The target is a bacterial polymerase nucleotidyl transferase domain-containing protein.

Target sequence: MQASDRQIVSEFRDRLKNIASILDLRIFGSRAEGNAREESDLDVFIKLSDLDRPLREKIHDLAWEVGFEYDRVISTFVVTEAQLQTEAVGASPLLTKVFEEGIVVT

Starting nanobody, numbered sequentially like the target: QVQLQESGGGLVQAGGSLRLSCTTSGRTSSIAVISWFRQAPGEEREFVGAILWSGSGTYYADSVKGRFTISRDNAKNTFYLQMNSLKTEDTAVYYCAAARRESSRNPEKIDYWGQGTQVTVSS

Predicted starting complex, target first:
């Protein structure tokens, strides 16, 4: 993961804290694995305590605004704690990789 | 297959206001961002601001922040650049631009350009 990737996602996280209660936030995918091209998206996993459709839209707009500042695309994968506990989502190969290989941004 | 047409340019005194329009047509379903750029004589194209196609998010260059506002009229496929507190330094040809990627601050990454409209700010 490049140092600029961490800086960009840290700014996104800092702004996201003003509109949501973040339980976990990680960079994952090609950026976390160290095989990303410069123009590759920043894949960000976000676990929240609560999520509704208006908040999903605000998160997307915020990710766009922060990414646009750095001429990058921030792609978000947003879940709630409840979704992870009550659905097969927590056992998915994608989420297994996120929790094993994702880089926590605090 | 996307056409962009700017209008509303003209001559205005410093401190005044002007509103530009960008009408979009053609196969716009793939467009993520509408942007405004400007170019003064002898200069490179400079980013002014952008709006998500949905109209929900905007971003502005520092040089125009607080003075310029981008908006969308969803019913008319038209985007606006409202320019307030104009300065002589704002004199340029203004271009509407469209990109398929959400991150298109760089003019080299723009997919479609309008033909431009002249804005002249006199002192």
């Amino acid at each position: 993961m490049q140092a600029s990737d961490r800086q960009i996602v840290s700014e996104f996280r800092d702004r996201l804290k003003n509109i949501a209660s973040i339980l976990d936030l990680r960079i994952f995918g090609s950026r976390a694995e160290g095989n990303a091209r410069e123009e590759s998206d920043l894949d960000v996993f976000i676990k929240l305590s609560d999520l509704d459709r208006p908040l999903r839209e605000k998160i997307h707009d915020l990710a766009w605004e922060v990414g646009f500042e750095y001429d990058r695309v921030i792609s978000t994968f947003v879940v709630t704690e409840a979704q992870l506990q009550t659905e097969a989502v927590g056992a998915s190969p994608l989420l297994t990789k996120v929790f094993e290989e994702g880089i926590v941004v605090t | 297959q996307v056409q962009l047409q700017e209008s509303g340019g003209g001559l205005v005194q410093a401190g005044g206001s002007l509103r530009l329009s960008c009408t979009t047509s053609g196969r716009t379903s793939s467009i993520a961002v509408i942007s405004w750029f400007r170019q003064a004589p002898g200069e490179e194209r400079e980013f002014v601001g952008a709006i998500l196609w949905s109209g929900s998010g905007t971003y502005y260059a520092d040089s125009v922040k607080g003075r310029f506002t981008i908006s969308r009229d969803n019913a008319k496929n038209t985007f606006y650049l409202q320019m307030n507190s104009l300065k002589t330094e704002d004199t340029a040809v203004y271009y509407c631009a469209a990109a398929r990627r959400e991150s298109s601050r760089n003019p080299e990454k723009i997919d479609y350009w309008g033909q431009g409209t002249q804005v002249t700010v006199s002192s």

All structures and binding changes described here are computed predictions, not laboratory measurements.

Q: Is S103F, in the nanobody's CDR3, bad news for binding?

A: Yes, predicted binding suffers badly. The serine hydrogen-bonds to the backbone of target R72 and rests against R72 and V73. Phenylalanine has no hydroxyl and is probably too bulky here, though the variant has no reliable placement to inspect. The starting nanobody remains the working design.

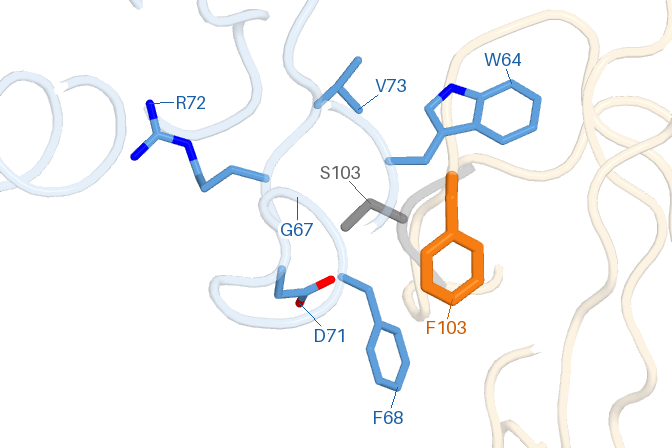
S103F near target F68, D71, R72 and V73, with the old side chain in gray, the new one in orange and target residues in blue. Each close-up shows one of several predicted models, with close polar atoms joined by dashes; the text goes by what most predictions agree on, which may be fewer bonds.

Q: Would G57A, in CDR2, tighten or loosen the grip on the target?

A: Tighten it, according to the prediction. Glycine only grazes target D61 and W64, whereas alanine sits against both and also reaches E65. The added methyl group seems to fill a small gap beside the target helix. G57A joins the working design.

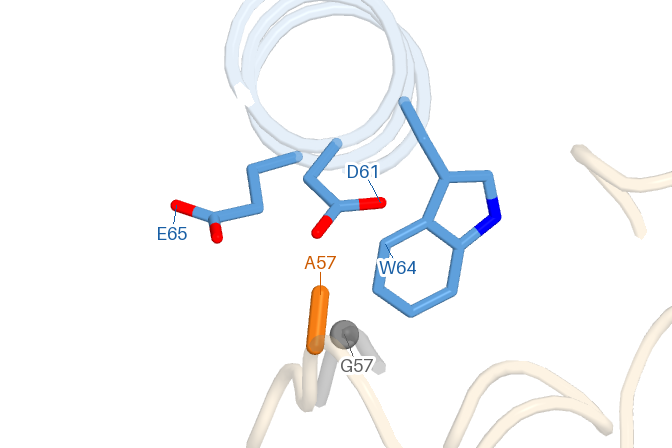
G57A beside target D61, W64 and E65.

Q: If S103N were made in CDR3, would you call the result a stronger or weaker binder?

A: Neither; it is predicted to be comparable to the working design. Asparagine hydrogen-bonds to the target backbone at D71 instead of R72, and lies against D71, R72 and V73. Meanwhile, binder R105 loses its hydrogen bond to the backbone of target E69. Gains and losses appear to cancel, and serine stays.

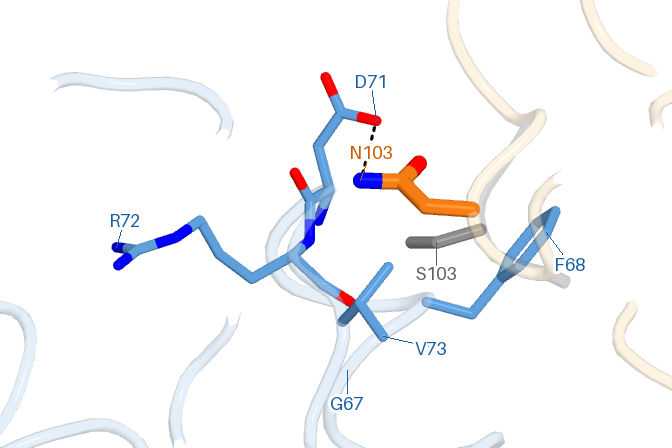
S103N with target D71, R72 and V73.

Q: Suppose E102D is introduced in CDR3. What happens to binding?

A: Predicted binding decreases. The glutamate hydrogen-bonds to target H60, and both leans on target W64 and shares a backbone hydrogen bond with it. Aspartate merely brushes target V73. It has the same charge but is one carbon shorter, which suggests that reach matters here.

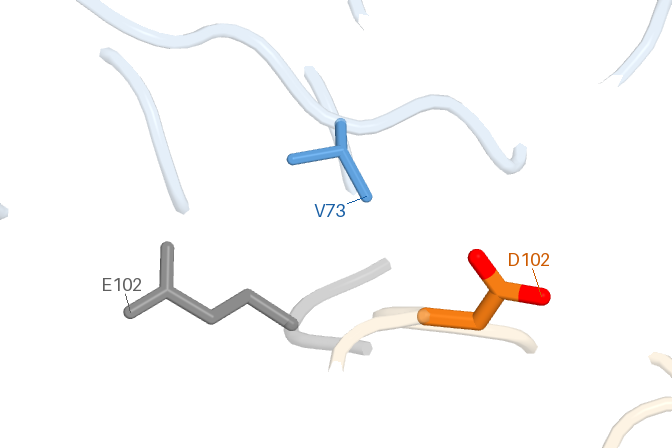
E102D near target V73, with the earlier binder laid onto the variant's pose.

Q: What is L52P, in CDR2, likely to do to binding?

A: It is expected to diminish it. Proline still touches target W64, as leucine does, but binder V33 loses contact with W64, and binder E102 loses its hydrogen bonds with target H60 and W64. Proline's constrained backbone may shift how the loops meet the helix.

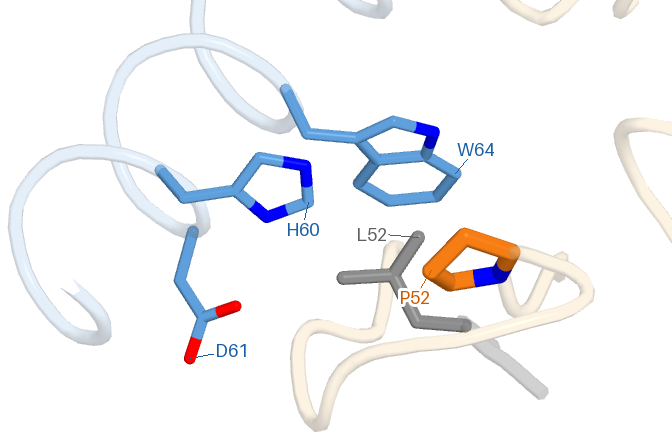
L52P beside target H60, D61 and W64.

Q: Does L52V, at the same position, spell trouble for binding?

A: Yes, modelled binding suffers. Valine and leucine both contact target W64, so the contacts alone do not explain the drop. The shorter valine, which branches closer to the backbone, may cover the indole ring less well.

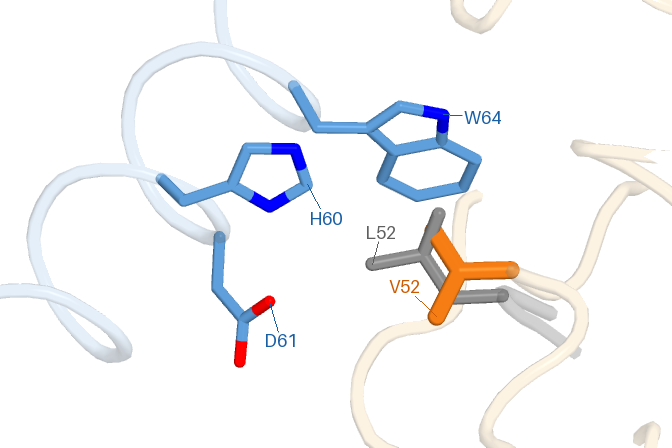
L52V with target H60, D61 and W64.

Q: Would S54R, in CDR2, firm up or loosen the hold on the target?

A: Loosen it greatly, in the prediction. The serine has no consistent contact with the target, and the arginine variant cannot be placed with confidence. No lost contact accounts for this; a long, charged side chain might disturb the shape of the loop.

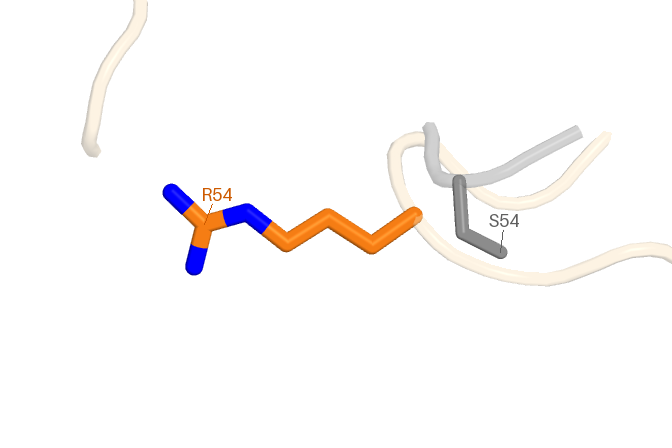
S54R laid onto the working design's pose, with no target residue near enough to draw.

Q: With L52W in CDR2, would you expect a stronger or weaker binder?

A: A far weaker one is predicted. Leucine fits against target W64, but with tryptophan no dependable binding arrangement emerges. Although aromatic rings can stack favorably, there is probably too little room here for a second indole.

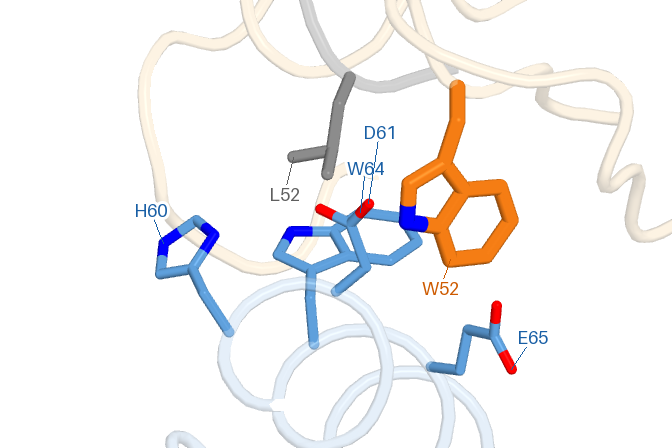
L52W near target H60, D61, W64 and E65.

Q: Say R101V goes into CDR3. What happens to binding?

A: Computed binding falls sharply. The arginine forms a salt bridge with target D41, which the short, uncharged valine cannot do, and the variant's position on the target is uncertain. The missing charge pair is one possible cause, and an altered CDR3 shape is another.

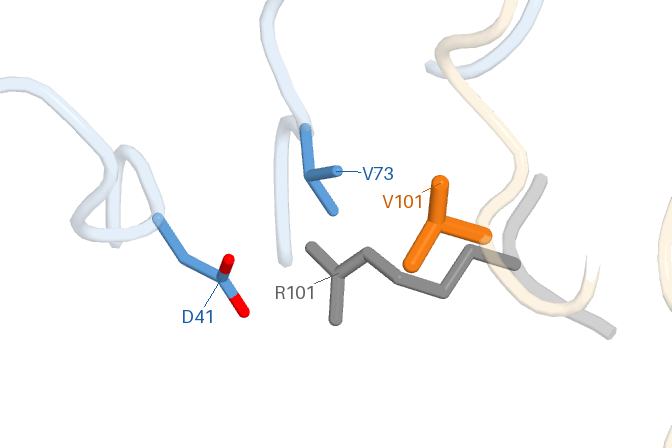
R101V with target D41 and V73.

Q: What effect is S104M, in CDR3, likely to have on binding?

A: It is predicted to diminish it severely. The serine makes only glancing contact with target F68 and D71. Methionine might seem a good hydrophobic partner for F68, yet the variant finds no convincing fit, perhaps because the side chain is too long for the space.

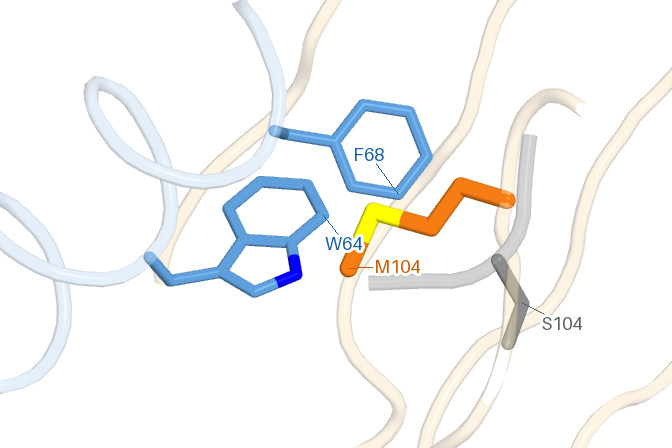
S104M laid onto the working design's pose, near target W64 and F68.

Q: Is S103G, in CDR3, bad news for the interaction?

A: Yes, predicted binding suffers greatly, and the complex becomes poorly defined. Glycine removes the side chain of a residue that touches target R72 and hydrogen-bonds to its backbone, and it may make the loop floppier. Alongside the phenylalanine and asparagine variants, this points to a preference for a compact polar side chain.

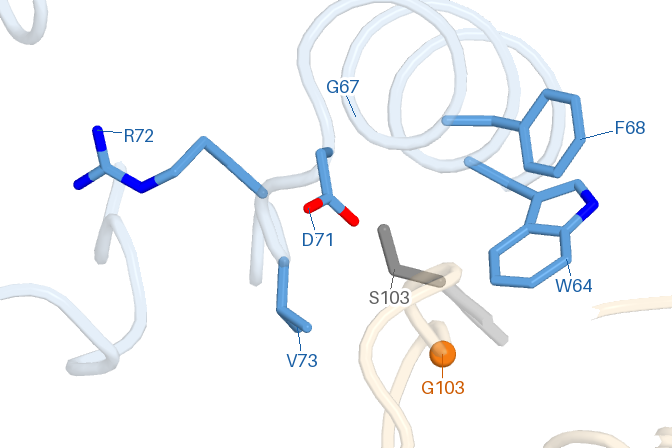
S103G among target F68, D71, R72 and V73.

Q: Would R105P, in CDR3, tighten or slacken the grip?

A: The modelled grip slackens drastically. The arginine lies against target F68 and hydrogen-bonds to the backbone of target E69, while the proline variant has no trustworthy placement. Proline cannot donate a hydrogen bond and also restricts the loop, and either could contribute.

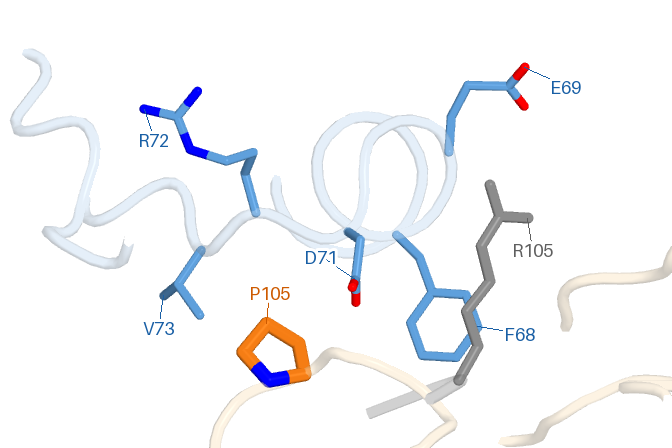
R105P laid onto the working design's pose, near target F68, E69 and D71.

Q: If S104W were made in CDR3, would the binder be stronger or weaker?

A: Much weaker, by prediction. Serine's light touch on target F68 and D71 gives way to an uncertain complex. As with methionine, the likely problem is a large side chain where the loop runs close to the target.

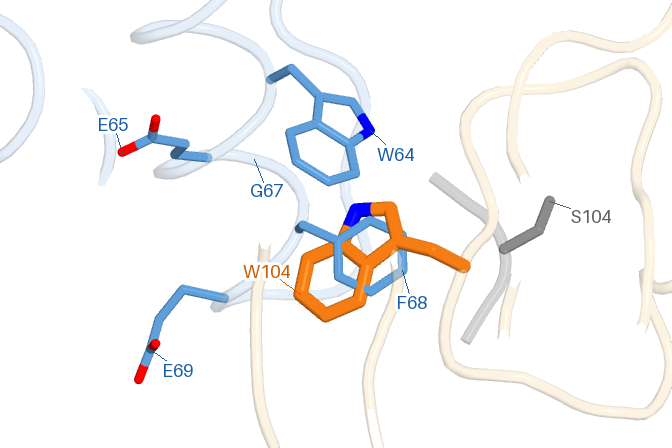
S104W laid onto the working design's pose, near target W64, E65, F68 and E69.

Q: Suppose A57R is introduced in CDR2. How does binding respond?

A: Predicted binding decreases steeply. The alanine nestles against target D61, W64 and E65. Arginine could in principle pair with either acidic residue, but no reliable arrangement appears. Fitting the small space seems to matter more than matching charge, and alanine stays.

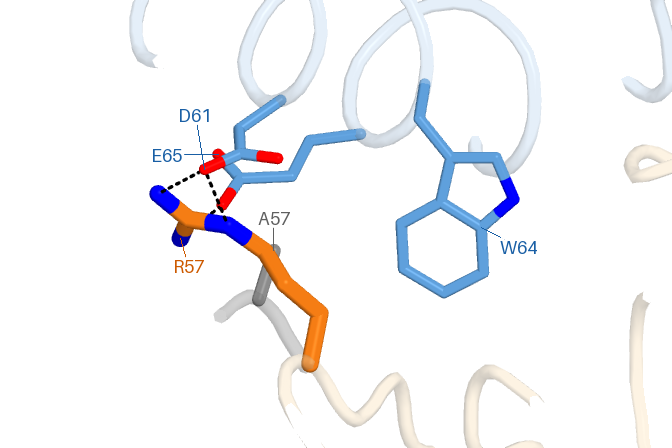
A57R beside target D61, W64 and E65.

Q: What is L52Y, in CDR2, likely to do to binding?

A: It is expected to diminish it greatly. Leucine's contact with target W64 is replaced by no clear binding mode. Both aromatic replacements fare much worse than leucine, and both smaller ones fare worse, so leucine's size and shape appear well matched to this spot.

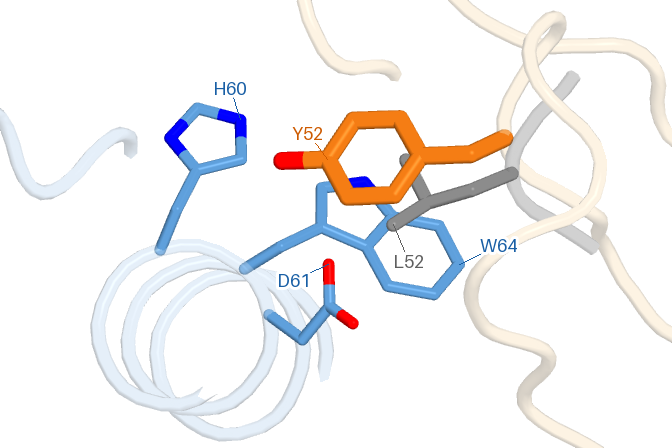
L52Y near target H60, D61 and W64.

Q: Does R105L, in CDR3, hurt binding?

A: Yes, computed binding suffers heavily, and the variant cannot be positioned reliably. Leucine might mimic arginine's nonpolar contact with target F68, but its side chain cannot hydrogen-bond to the backbone of target E69. Together with the proline variant, this suggests that the position needs both length and a polar tip.

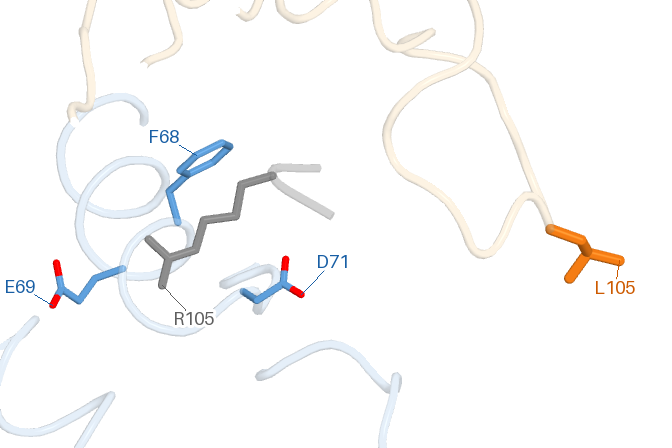
R105L laid onto the working design's pose, with target F68, E69 and D71.

Q: Would S104A, in CDR3, tighten or loosen the grip on the target?

A: It is predicted to tighten it. Where serine only skims target F68 and D71, alanine settles against F68. Binder R105 and K109 also come to rest against target D71, and K109 gains a hydrogen bond to its backbone. Removing the hydroxyl without adding bulk probably suits the phenyl ring and lets the loop sit closer. S104A joins G57A in the working design.

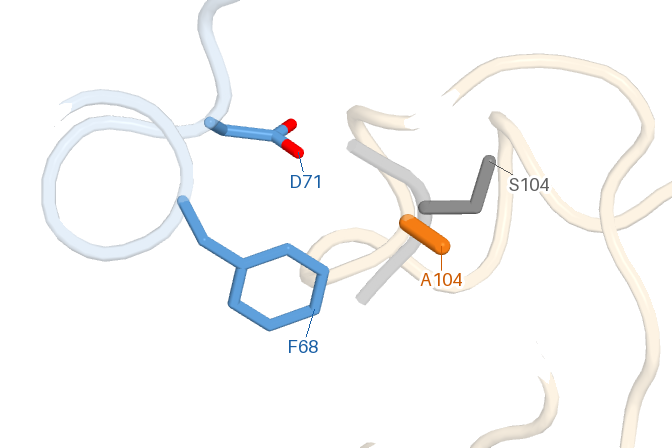
S104A with target F68 and D71.

Q: If V33I were made in CDR1, would you call the result a stronger or weaker binder?

A: Far weaker, according to the prediction. Valine and isoleucine both touch target W64, so the contacts leave this large drop unexplained. The extra carbon may crowd the binder residues gathered around that ring. Valine stays.

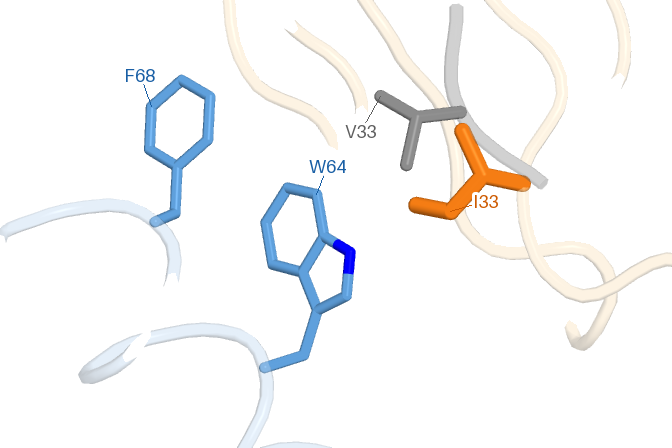
V33I near target W64 and F68.

The best design in the series is G57A+S104A. Its predicted binding is far better than that of the starting nanobody, and its interface is modelled with moderate confidence.

Final sequence: QVQLQESGGGLVQAGGSLRLSCTTSGRTSSIAVISWFRQAPGEEREFVGAILWSGSATYYADSVKGRFTISRDNAKNTFYLQMNSLKTEDTAVYYCAAARRESARNPEKIDYWGQGTQVTVSS

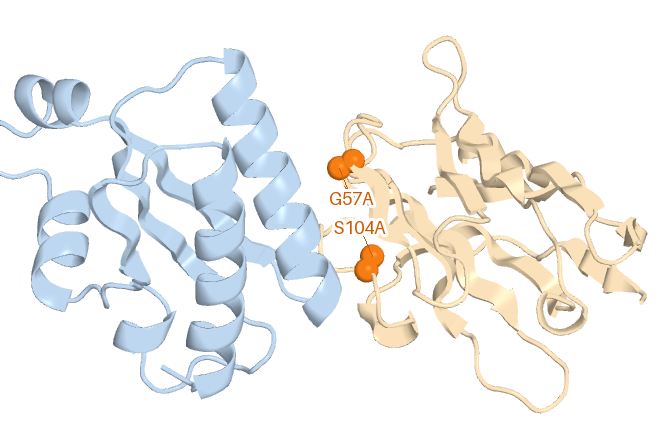
The whole final complex, with the target in pale blue, the binder in pale orange and the G57A+S104A side chains as orange spheres.

The predictions favor a binder that fits closely around the target's helical W64 and F68. Binder V33, A50, L52, A57, Y59 and E102 surround W64, while F47, A50, Y59, A104 and R105 meet F68. Among the residues compared, alanine is preferred at binder positions 57 and 104, leucine at 52 and valine at 33. Binder F47, A50 and Y59 are never varied, so their importance rests on contacts alone.

Around this hydrophobic center, the predictions favor polar side chains of suitable length. Binder E102 reaches target H60, S56 hydrogen-bonds to target D61, and R105 and K109 engage D71 in the target loop, with K109 forming a salt bridge. Binder position 103 accepts serine or asparagine, although the serine's hydrogen bond to target R72 is absent from the final model. Arginine is likewise preferred to valine at binder position 101, even though the final model lacks its salt bridge with target D41.

The predictions disfavor large side chains at binder positions 54, 57, 103 and 104, aromatic or smaller ones at 52, and even the modest enlargement to isoleucine at 33. They also argue against shortening E102, placing glycine at 103, or trading the CDR3 arginines at 101 and 105 for nonpolar residues.